Researcher: The target is GldH, a gliding motility lipoprotein from Flavobacteriales, or possibly one domain of it. The starting design is a 91-residue minibinder.

Target sequence: MRNHLCKVLFTICFTIIVGCNSSDFYYLEFKNVNDGWEKDESLKFNFLPKNSQSKLKVLIRNDKAYPFSNIYLISRIKFEDKLLTDTLNINFEDEGIDIFKTNSLSVKNYSFILKDNINFGQDSVSVELKHAIRPANSSTPIQSLKGIISVGLLAE

Starting binder: DDDDDDDDDAVLYAKIEAALEEAEDDADSEGGFFDIETSSGKKFALFIAYSKDGSVKVAVDNLSTSAPSKLYPAKKPSDELIDKIKKEMLQ

Here is the predicted structure of the unmutated complex.
């Protein structure tokens, strides 16, 4: 009895843990920037939260010709009376970056977590993303960032 | 009126169906991107993600415009889902 019950409990826990990789997102939108992502261009996303514990992911589709190993992003997240601002340096060569399957040899698709385990409440959430990448040894930001096809925001 | 439109329509249907099948074969991933070009030269990226219960979501991103992508959920891959995506791509 005790060993059988422990085996059942382990099986249930193991199944829950092993089954975590499916996507249960309730919002996904892409913004097209393949003509150039301008320094002053804010990519704007709006959604209604559907979970009390949300995760936000940024999806980036790169042309193979994208010249950098990284991207600098500024995010602004507005919800209720709050504003969260973050500066992110995302290295596309890091082991923790997800690479999505694709039928294209020239396009690479990345995902990274912007926020995890956050309660947005019940009101609409506004997210703005801007690039902030600079050439090495330059005080001048890149005005028009080339080589990015689209940027998506996923909420689950 | 002529059969040329039917041939283009069937080819696009088959491309969408193949993308759904390939994404289903790799359903333990968070999703995949599938680039499809129509016979008129419009370019699309489909992001296809399956859930554990076999339901599917497809985000259709028109790479030829600045319009926001559209999200198509379904309880399973189906002719109805493919027809909705195809209609979006042909408009």
């Amino acid at each position: 009895m005790r060993n059988h019950l422990c085996k059942v409990l382990f099986t249930i826990c193991f199944t829950i843990i092993v089954g975590c990789n499916s996507s249960d997102f309730y919002y996904l939108e892409f913004k097209n920037v393949n003509d150039g992502w301008e320094k002053d261009e804010s990519l704007k996303f709006n959604f209604l939260p559907k979970n009390s514990q949300s995760k936000l992911k940024v999806l980036i589709r790169n042309d193979k010709a994208y010249p950098f190993s990284n991207i600098y992003l500024i995010s602004r997240i507005k919800f209720e009376d709050k504003l969260l601002t973050d500066t992110l340096n995302i290295n596309f060569e890091d082991e923790g970056i997800d690479i999505f399957k694709t039928n294209s040899l020239s396009v690479k698709n990345y995902s990274f977590i912007l926020k995890d385990n956050i309660n947005f409440g019940q009101d609409s959430v506004s997210v703005e993303l801007k690039h902030a990448i600079r050439p090495a040894n330059s005080s001048t930001p890149i005005q028009s960032l080339k080589g990015i096809i689209s940027v998506g925001l996923l909420a689950e | 009126d002529d059969d040329d439109d039917d041939d283009d329509d069937a080819v696009l249907y088959a491309k969408i169906e193949a993308a759904l099948e390939e994404a289903e074969d790799d359903a333990d991933s968070e999703g995949g991107f599938f680039d499809i070009e129509t016979s008129s030269g419009k370019k699309f990226a489909l992001f296809i993600a399956y859930s554990k219960d076999g339901s599917v979501k497809v985000a259709v991103d028109n790479l030829s415009t600045s319009a926001p992508s559209k999200l198509y959920p379904a309880k399973k891959p189906s002719d109805e889902l493919i027809d909705k995506i195809k209609k979006e791509m042909l408009q």

Where is the site?

Modeller: It covers target strands bearing L28, F30, N32, K57, L59 and R61, with loops around F25 and from D98 to S104. Every structure and outcome here is a computed prediction, and nothing is measured experimentally.

Researcher: Binder T65, in a loop, hydrogen-bonds through its backbone to target N32. What does T65→S do?

Modeller: It is predicted to improve binding, and becomes the current lead. Serine keeps that bond, while binder D61 gains a hydrogen bond to target N32 and binder S69 pairs backbones with target F30. Shedding the methyl group may let the loop settle better.

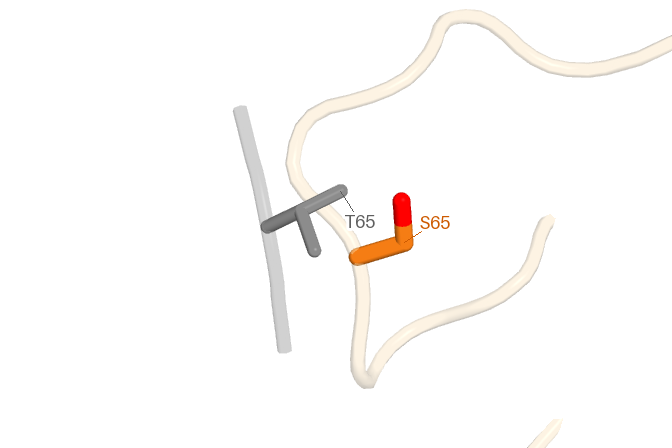
The binder's T65→S replacement, with the old side chain gray and the new one orange; target residues, blue in these close-ups, are too distant to appear. Here and below, any dashes link polar atoms that lie close in one sampled model; only those that persist from model to model count as bonds in the text.

Researcher: Binder D61, on the third strand, now bonds to target N32. How does D61→Y fare?

Modeller: It ranks far lower. Tyrosine keeps a bond to N32 and lies against target F30, but binder F47 and A59 both lose F30. The large ring probably crowds its neighbours away.

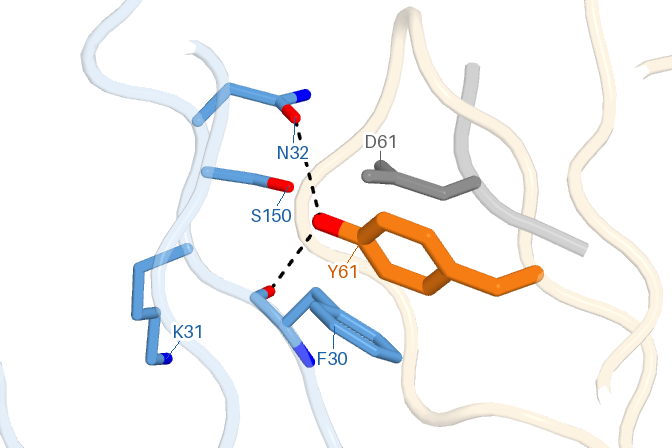
Binder D61→Y beside target F30, K31, N32 and S150.

Researcher: Binder F47, on the second strand, rests against target F25, L28, F30, L59 and F100. What about F47→L?

Modeller: That is predicted to impair binding severely. Leucine reaches only target L28 and F100, and binder F33 and A59 lose contacts too. It seems too small to span this hydrophobic patch.

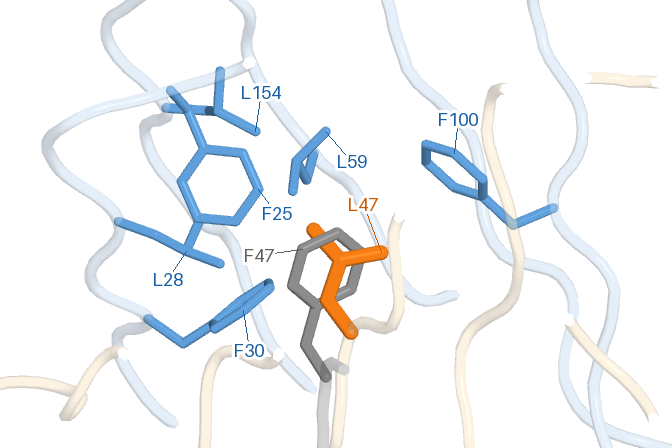
Binder F47→L among target F25, L28, F30, L59 and F100.

Researcher: Binder loop residue E30 forms a salt bridge with target K57. And E30→H?

Modeller: The complex is predicted to be strongly destabilized. Histidine leans on target F100, but the salt bridge is gone. A mostly neutral ring is probably a poor substitute for a carboxylate beside that lysine.

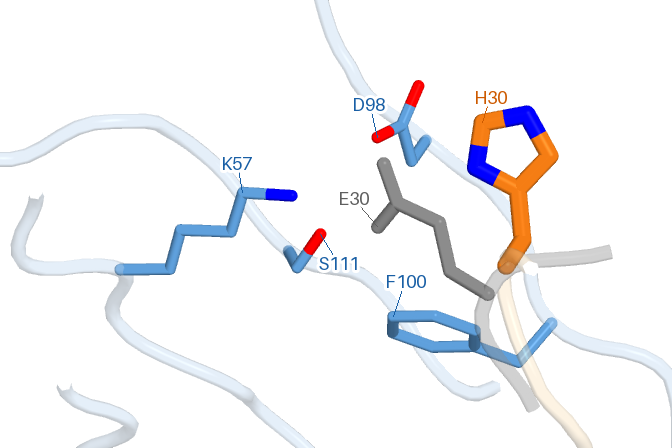
Binder E30→H with target K57, D98, F100 and S111.

Researcher: Binder S65 has its backbone bond to target N32. What happens with S65→A?

Modeller: The variant ranks much lower. The binder shifts, alanine makes no lasting contact, and binder F47 and A59 come off target F30. Since serine and threonine both support the backbone bond, their hydroxyl may help shape the loop.

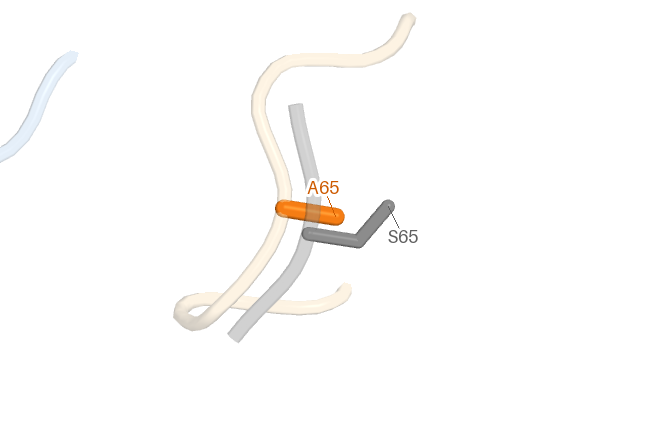
Binder S65→A, with the earlier binder superposed on the variant's pose and no target residue near enough to draw.

Researcher: The binder's own K57, on the third strand, lies against target F25. How does K57→R compare?

Modeller: It is predicted to impair binding. Arginine keeps the contact and adds a hydrogen bond to the F25 backbone, yet binder A59 and S69 lose interactions with target F30. Accommodating the larger head group may cost more than the bond returns.

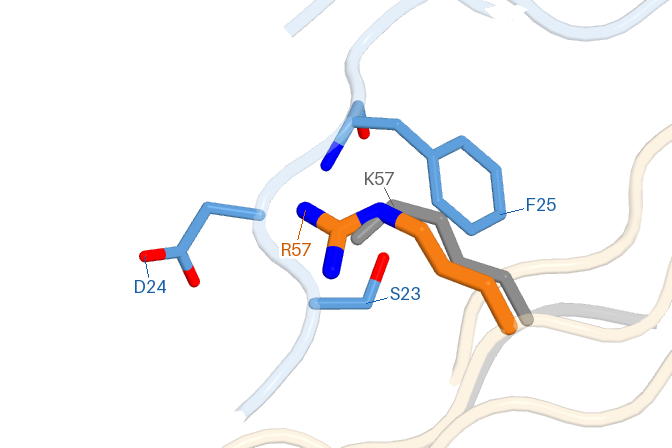
Binder K57→R near target S23, D24 and F25.

Researcher: What about E30→S/D61→F/P68→S? In the current lead, these positions bridge to target K57, bond to target N32 and, from a loop, touch target E29, respectively.

Modeller: Together they rank lower. Binder S30 only grazes target F100, and binder S68 still touches target E29. Binder F61 meets target L28 and F30, while binder F47 and A59 lose F30, as they do with tyrosine there. The missing salt bridge and crowding are both plausible causes, but cannot be separated.

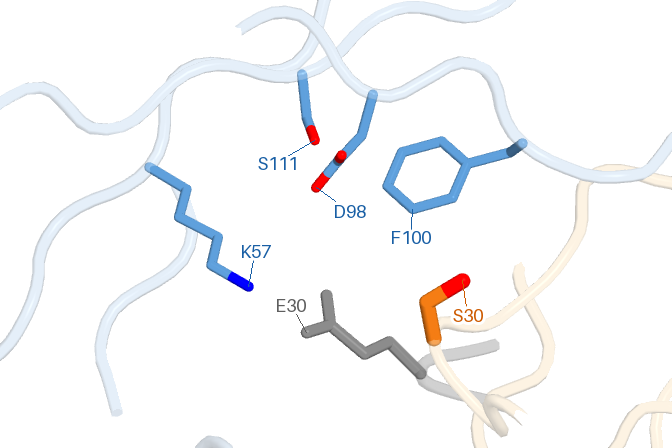
The binder's E30→S replacement with target K57, D98, F100 and S111.

Researcher: Binder G32, on the first strand, just brushes target F100 and K101. What does G32→P give?

Modeller: It is predicted to destabilize the complex. Proline contacts target K101, but neighbouring binder F33 loses target L59. Its constrained backbone may distort the strand that positions F33.

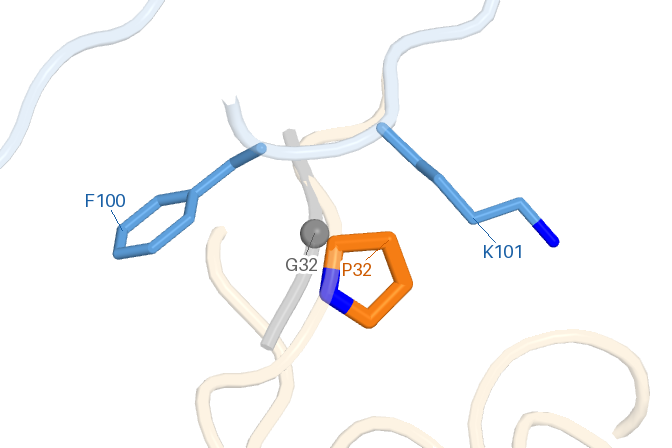
Binder G32→P beside target F100 and K101.

Researcher: Back to binder D61, with its bond to target N32. How about D61→N?

Modeller: This ranks higher and is carried forward as the current lead. Asparagine keeps the bond and also rests on target F30, although binder K52 and S69 each lose a backbone bond. A neutral group of similar size probably sits more comfortably beside that ring than a charge does.

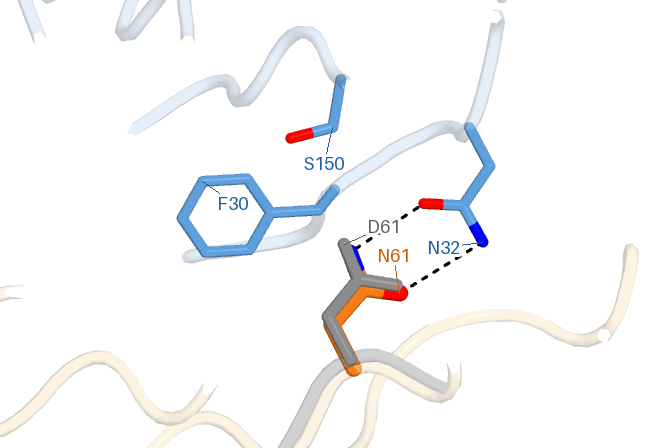
Binder D61→N with target F30, N32 and S150.

Researcher: Binder A59, on the third strand, touches target L28 and F30. And A59→S?

Modeller: Predicted binding is about the same, so the current lead stays. Serine keeps F30 but not L28, and binder N61 slips off F30. The small side chain apparently fits, with no evident gain from its hydroxyl.

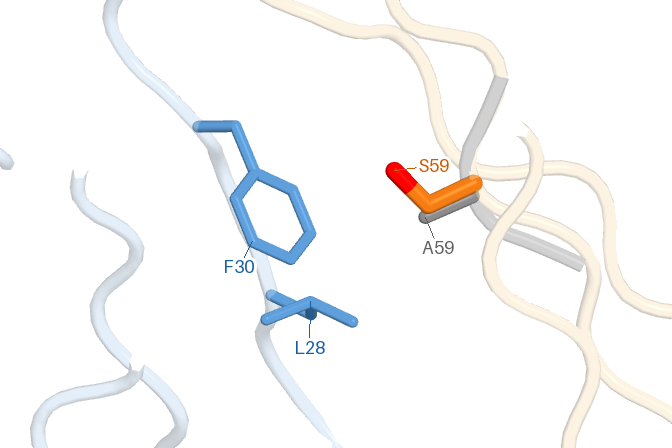
Binder A59→S against target L28 and F30.

Researcher: What of D1→S/G32→Q/K42→R? Binder D1, at the terminus, and K42, on the second strand, make no steady contact, while G32 skims target F100 and K101.

Modeller: The combination is predicted to improve binding, and all three replacements enter the current lead. Binder Q32 lies along target K101, while S1 and R42 still have no steady partner. Binder D26 gains a salt bridge to K101 and binder S51 a bond to target D24, though binder E22 leaves K101 and binder F33 leaves target R61. Better engagement of K101 may contribute, but no single replacement can be credited.

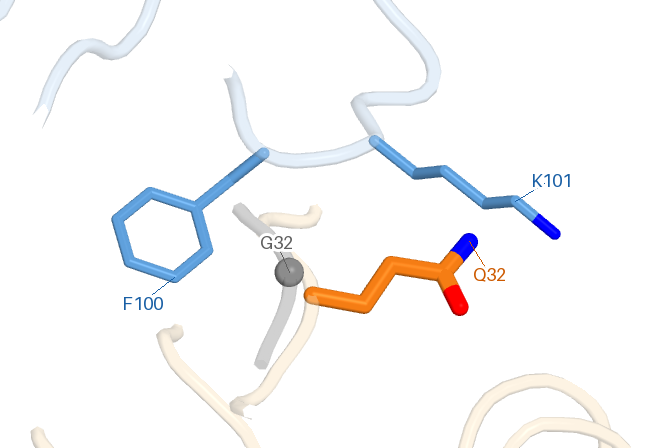
The binder's G32→Q replacement beside target F100 and K101.

Researcher: Binder S51, on the second strand, hydrogen-bonds to target D24 and the backbone of target S23. What does S51→D do?

Modeller: The ranking hardly moves, and serine is kept. Aspartate loses those bonds and only brushes target S22, S23 and D24, suggesting that they contribute little.

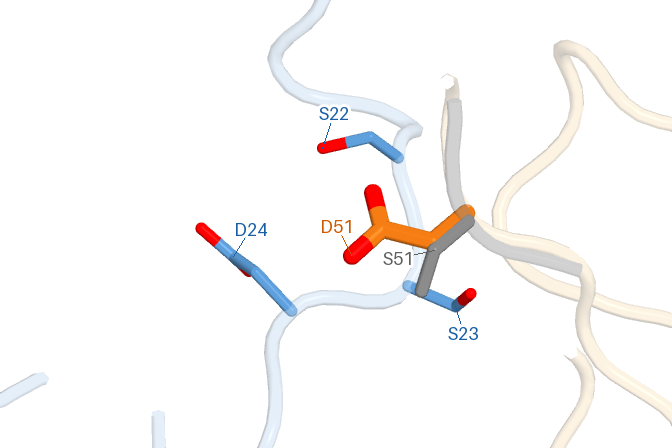
Binder S51→D near target S22, S23 and D24.

Researcher: Binder N61 touches target F30 and bonds to target N32. How does N61→L fare?

Modeller: It ranks about level, leaving the current lead in place. Leucine keeps the F30 contact without the hydrogen bond. Together with the other variants here, that suggests moderate size and neutrality matter more than the bond.

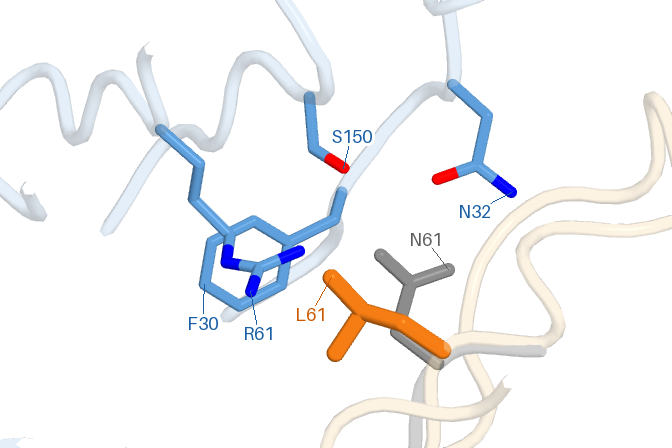
Binder N61→L with target F30, N32, R61 and S150.

Researcher: Consider D26→Q/E30→R/L63→Y, all in binder loops. D26 bridges to target K101, E30 bridges to target K57 while sitting near the like-charged target D98, and L63 grazes target N32, N34, R61 and I149.

Modeller: That set is predicted to impair binding. Binder Q26 hydrogen-bonds to target K101, binder R30 bridges to target D98 and touches F100, and binder Y63 bonds to target R61 and meets I149. These gains may not repay giving up the salt bridges to both lysines, though the individual effects are unresolved.

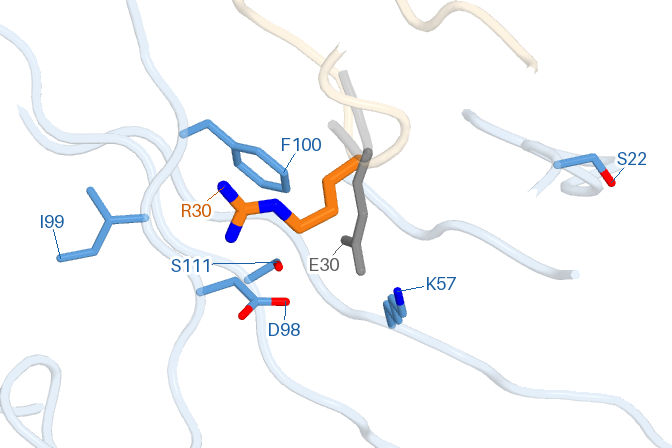
The binder's E30→R replacement with target K57, D98, I99 and F100.

Researcher: And F47→A/L63→Y/A67→F? Binder F47 covers target F25, L28, F30 and F100, L63 has those glancing contacts, and loop residue A67 just reaches target N32.

Modeller: It ranks far below the current lead. Binder A47 scarcely reaches target L28, binder Y63 bonds to target R61, and binder F67 finds no steady partner. Emptying the hydrophobic patch is a likely cause, given the leucine result at 47, but the other replacements may share the blame.

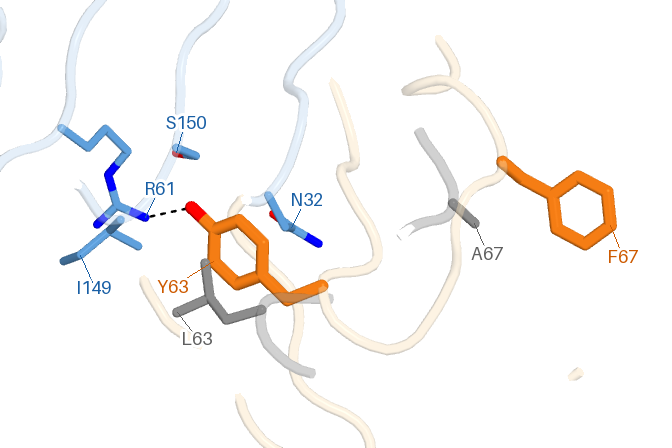
Binder L63→Y and A67→F with target N32, R61, I149 and S150.

Researcher: What about D35→N/F47→L/A49→I? Binder D35, on the first strand, bridges to target R61, bonds through its backbone to N103 and touches S104. Binder F47 covers the hydrophobic patch, and A49, on the same strand as F47, meets target F25.

Modeller: The complex is predicted to be greatly destabilized. No reliable pose emerges, so new contacts cannot be described. F47→L is damaging alone in an earlier background, so this says little about the other two replacements.

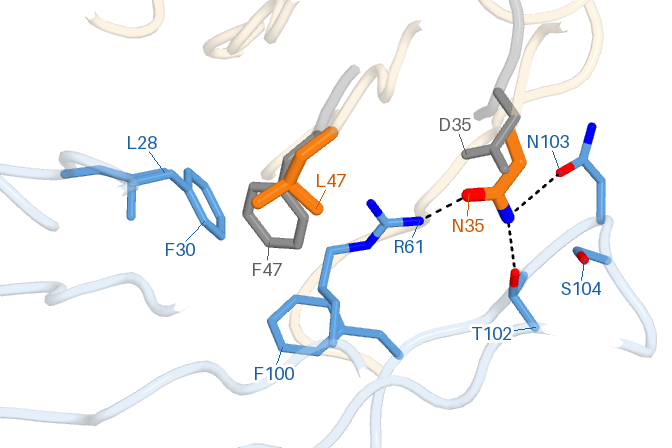
Binder D35→N and F47→L with target L28, F30, R61, F100 and N103.

Researcher: Binder S51 still bonds to target S23 and D24. How does S51→H compare?

Modeller: Predicted binding is essentially unchanged, and the current lead stands. Histidine bonds to target D24 and lies against D24 and F25. This edge of the site seems to accept quite different polar side chains.

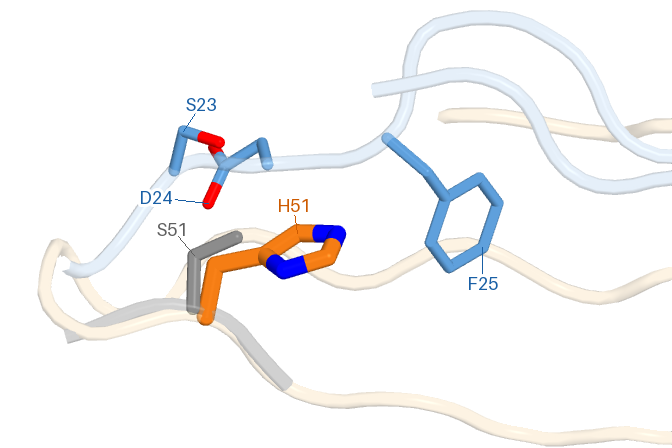
Binder S51→H beside target S23, D24 and F25.

Researcher: Binder F33, on the first strand, nestles among target F30, L59, F100, T102 and N109, and pairs backbones with K101. What does F33→L do?

Modeller: It is predicted to impair binding sharply. Leucine keeps the backbone pairing and touches target R61, F100 and N109, but loses F30 and L59. Binder A59 and S69 also lose interactions with target F30. The pocket probably needs the reach of the aromatic ring.

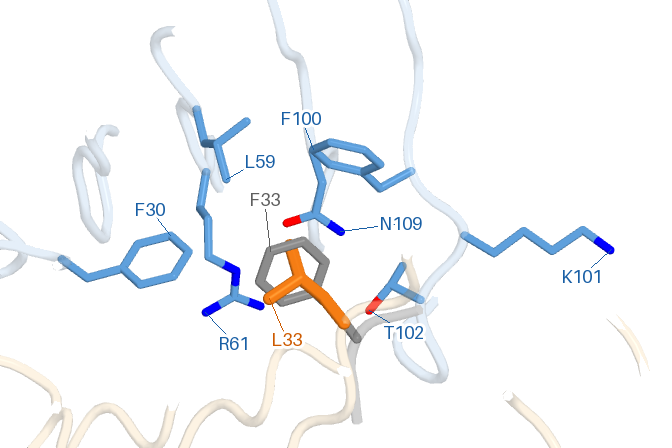
Binder F33→L among target F30, L59, R61, F100, K101, T102 and N109.

Researcher: Which design is best overall?

Modeller: The one carrying D1→S/G32→Q/K42→R/D61→N/T65→S. It ranks far higher than the start, and its interface is predicted with confidence.

Final binder: SDDDDDDDDAVLYAKIEAALEEAEDDADSEGQFFDIETSSGRKFALFIAYSKDGSVKVAVNNLSSSAPSKLYPAKKPSDELIDKIKKEMLQ

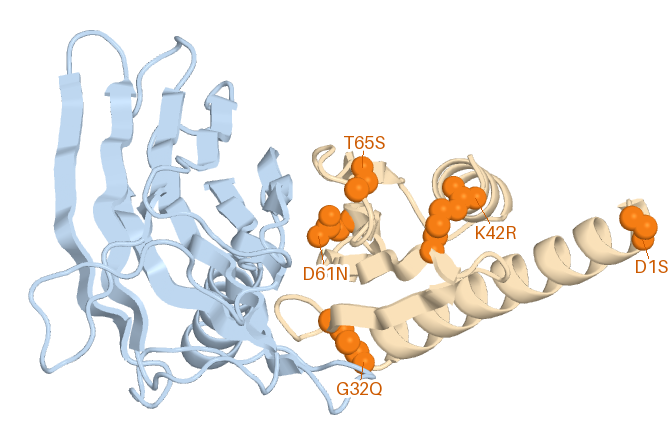
The whole final complex, with the target pale blue, the binder pale orange and side chains that differ from the start as orange spheres.

Researcher: So what does this target want from a binder?

Modeller: The predictions favor phenylalanines at binder 33 and 47, covering the hydrophobic surface around target F30 and F100. They favor glutamate at binder 30, facing target K57. The best design also pairs binder D26 with target K101 and binder D35 with target R61, although neither is tested alone.

Near target F30 and N32, they favor a neutral, medium-sized residue at binder 61, such as asparagine or leucine, and serine at 65. Alanine and serine both suit binder 59, while 51 is permissive. Glutamine at binder 32 has support only in combination.

They disfavor shrinking either phenylalanine, removing the acid at binder 30, and placing an aromatic ring at 61, proline at 32, arginine at 57 or alanine at 65. A new contact seldom appears to pay when it disturbs the packing around target F30.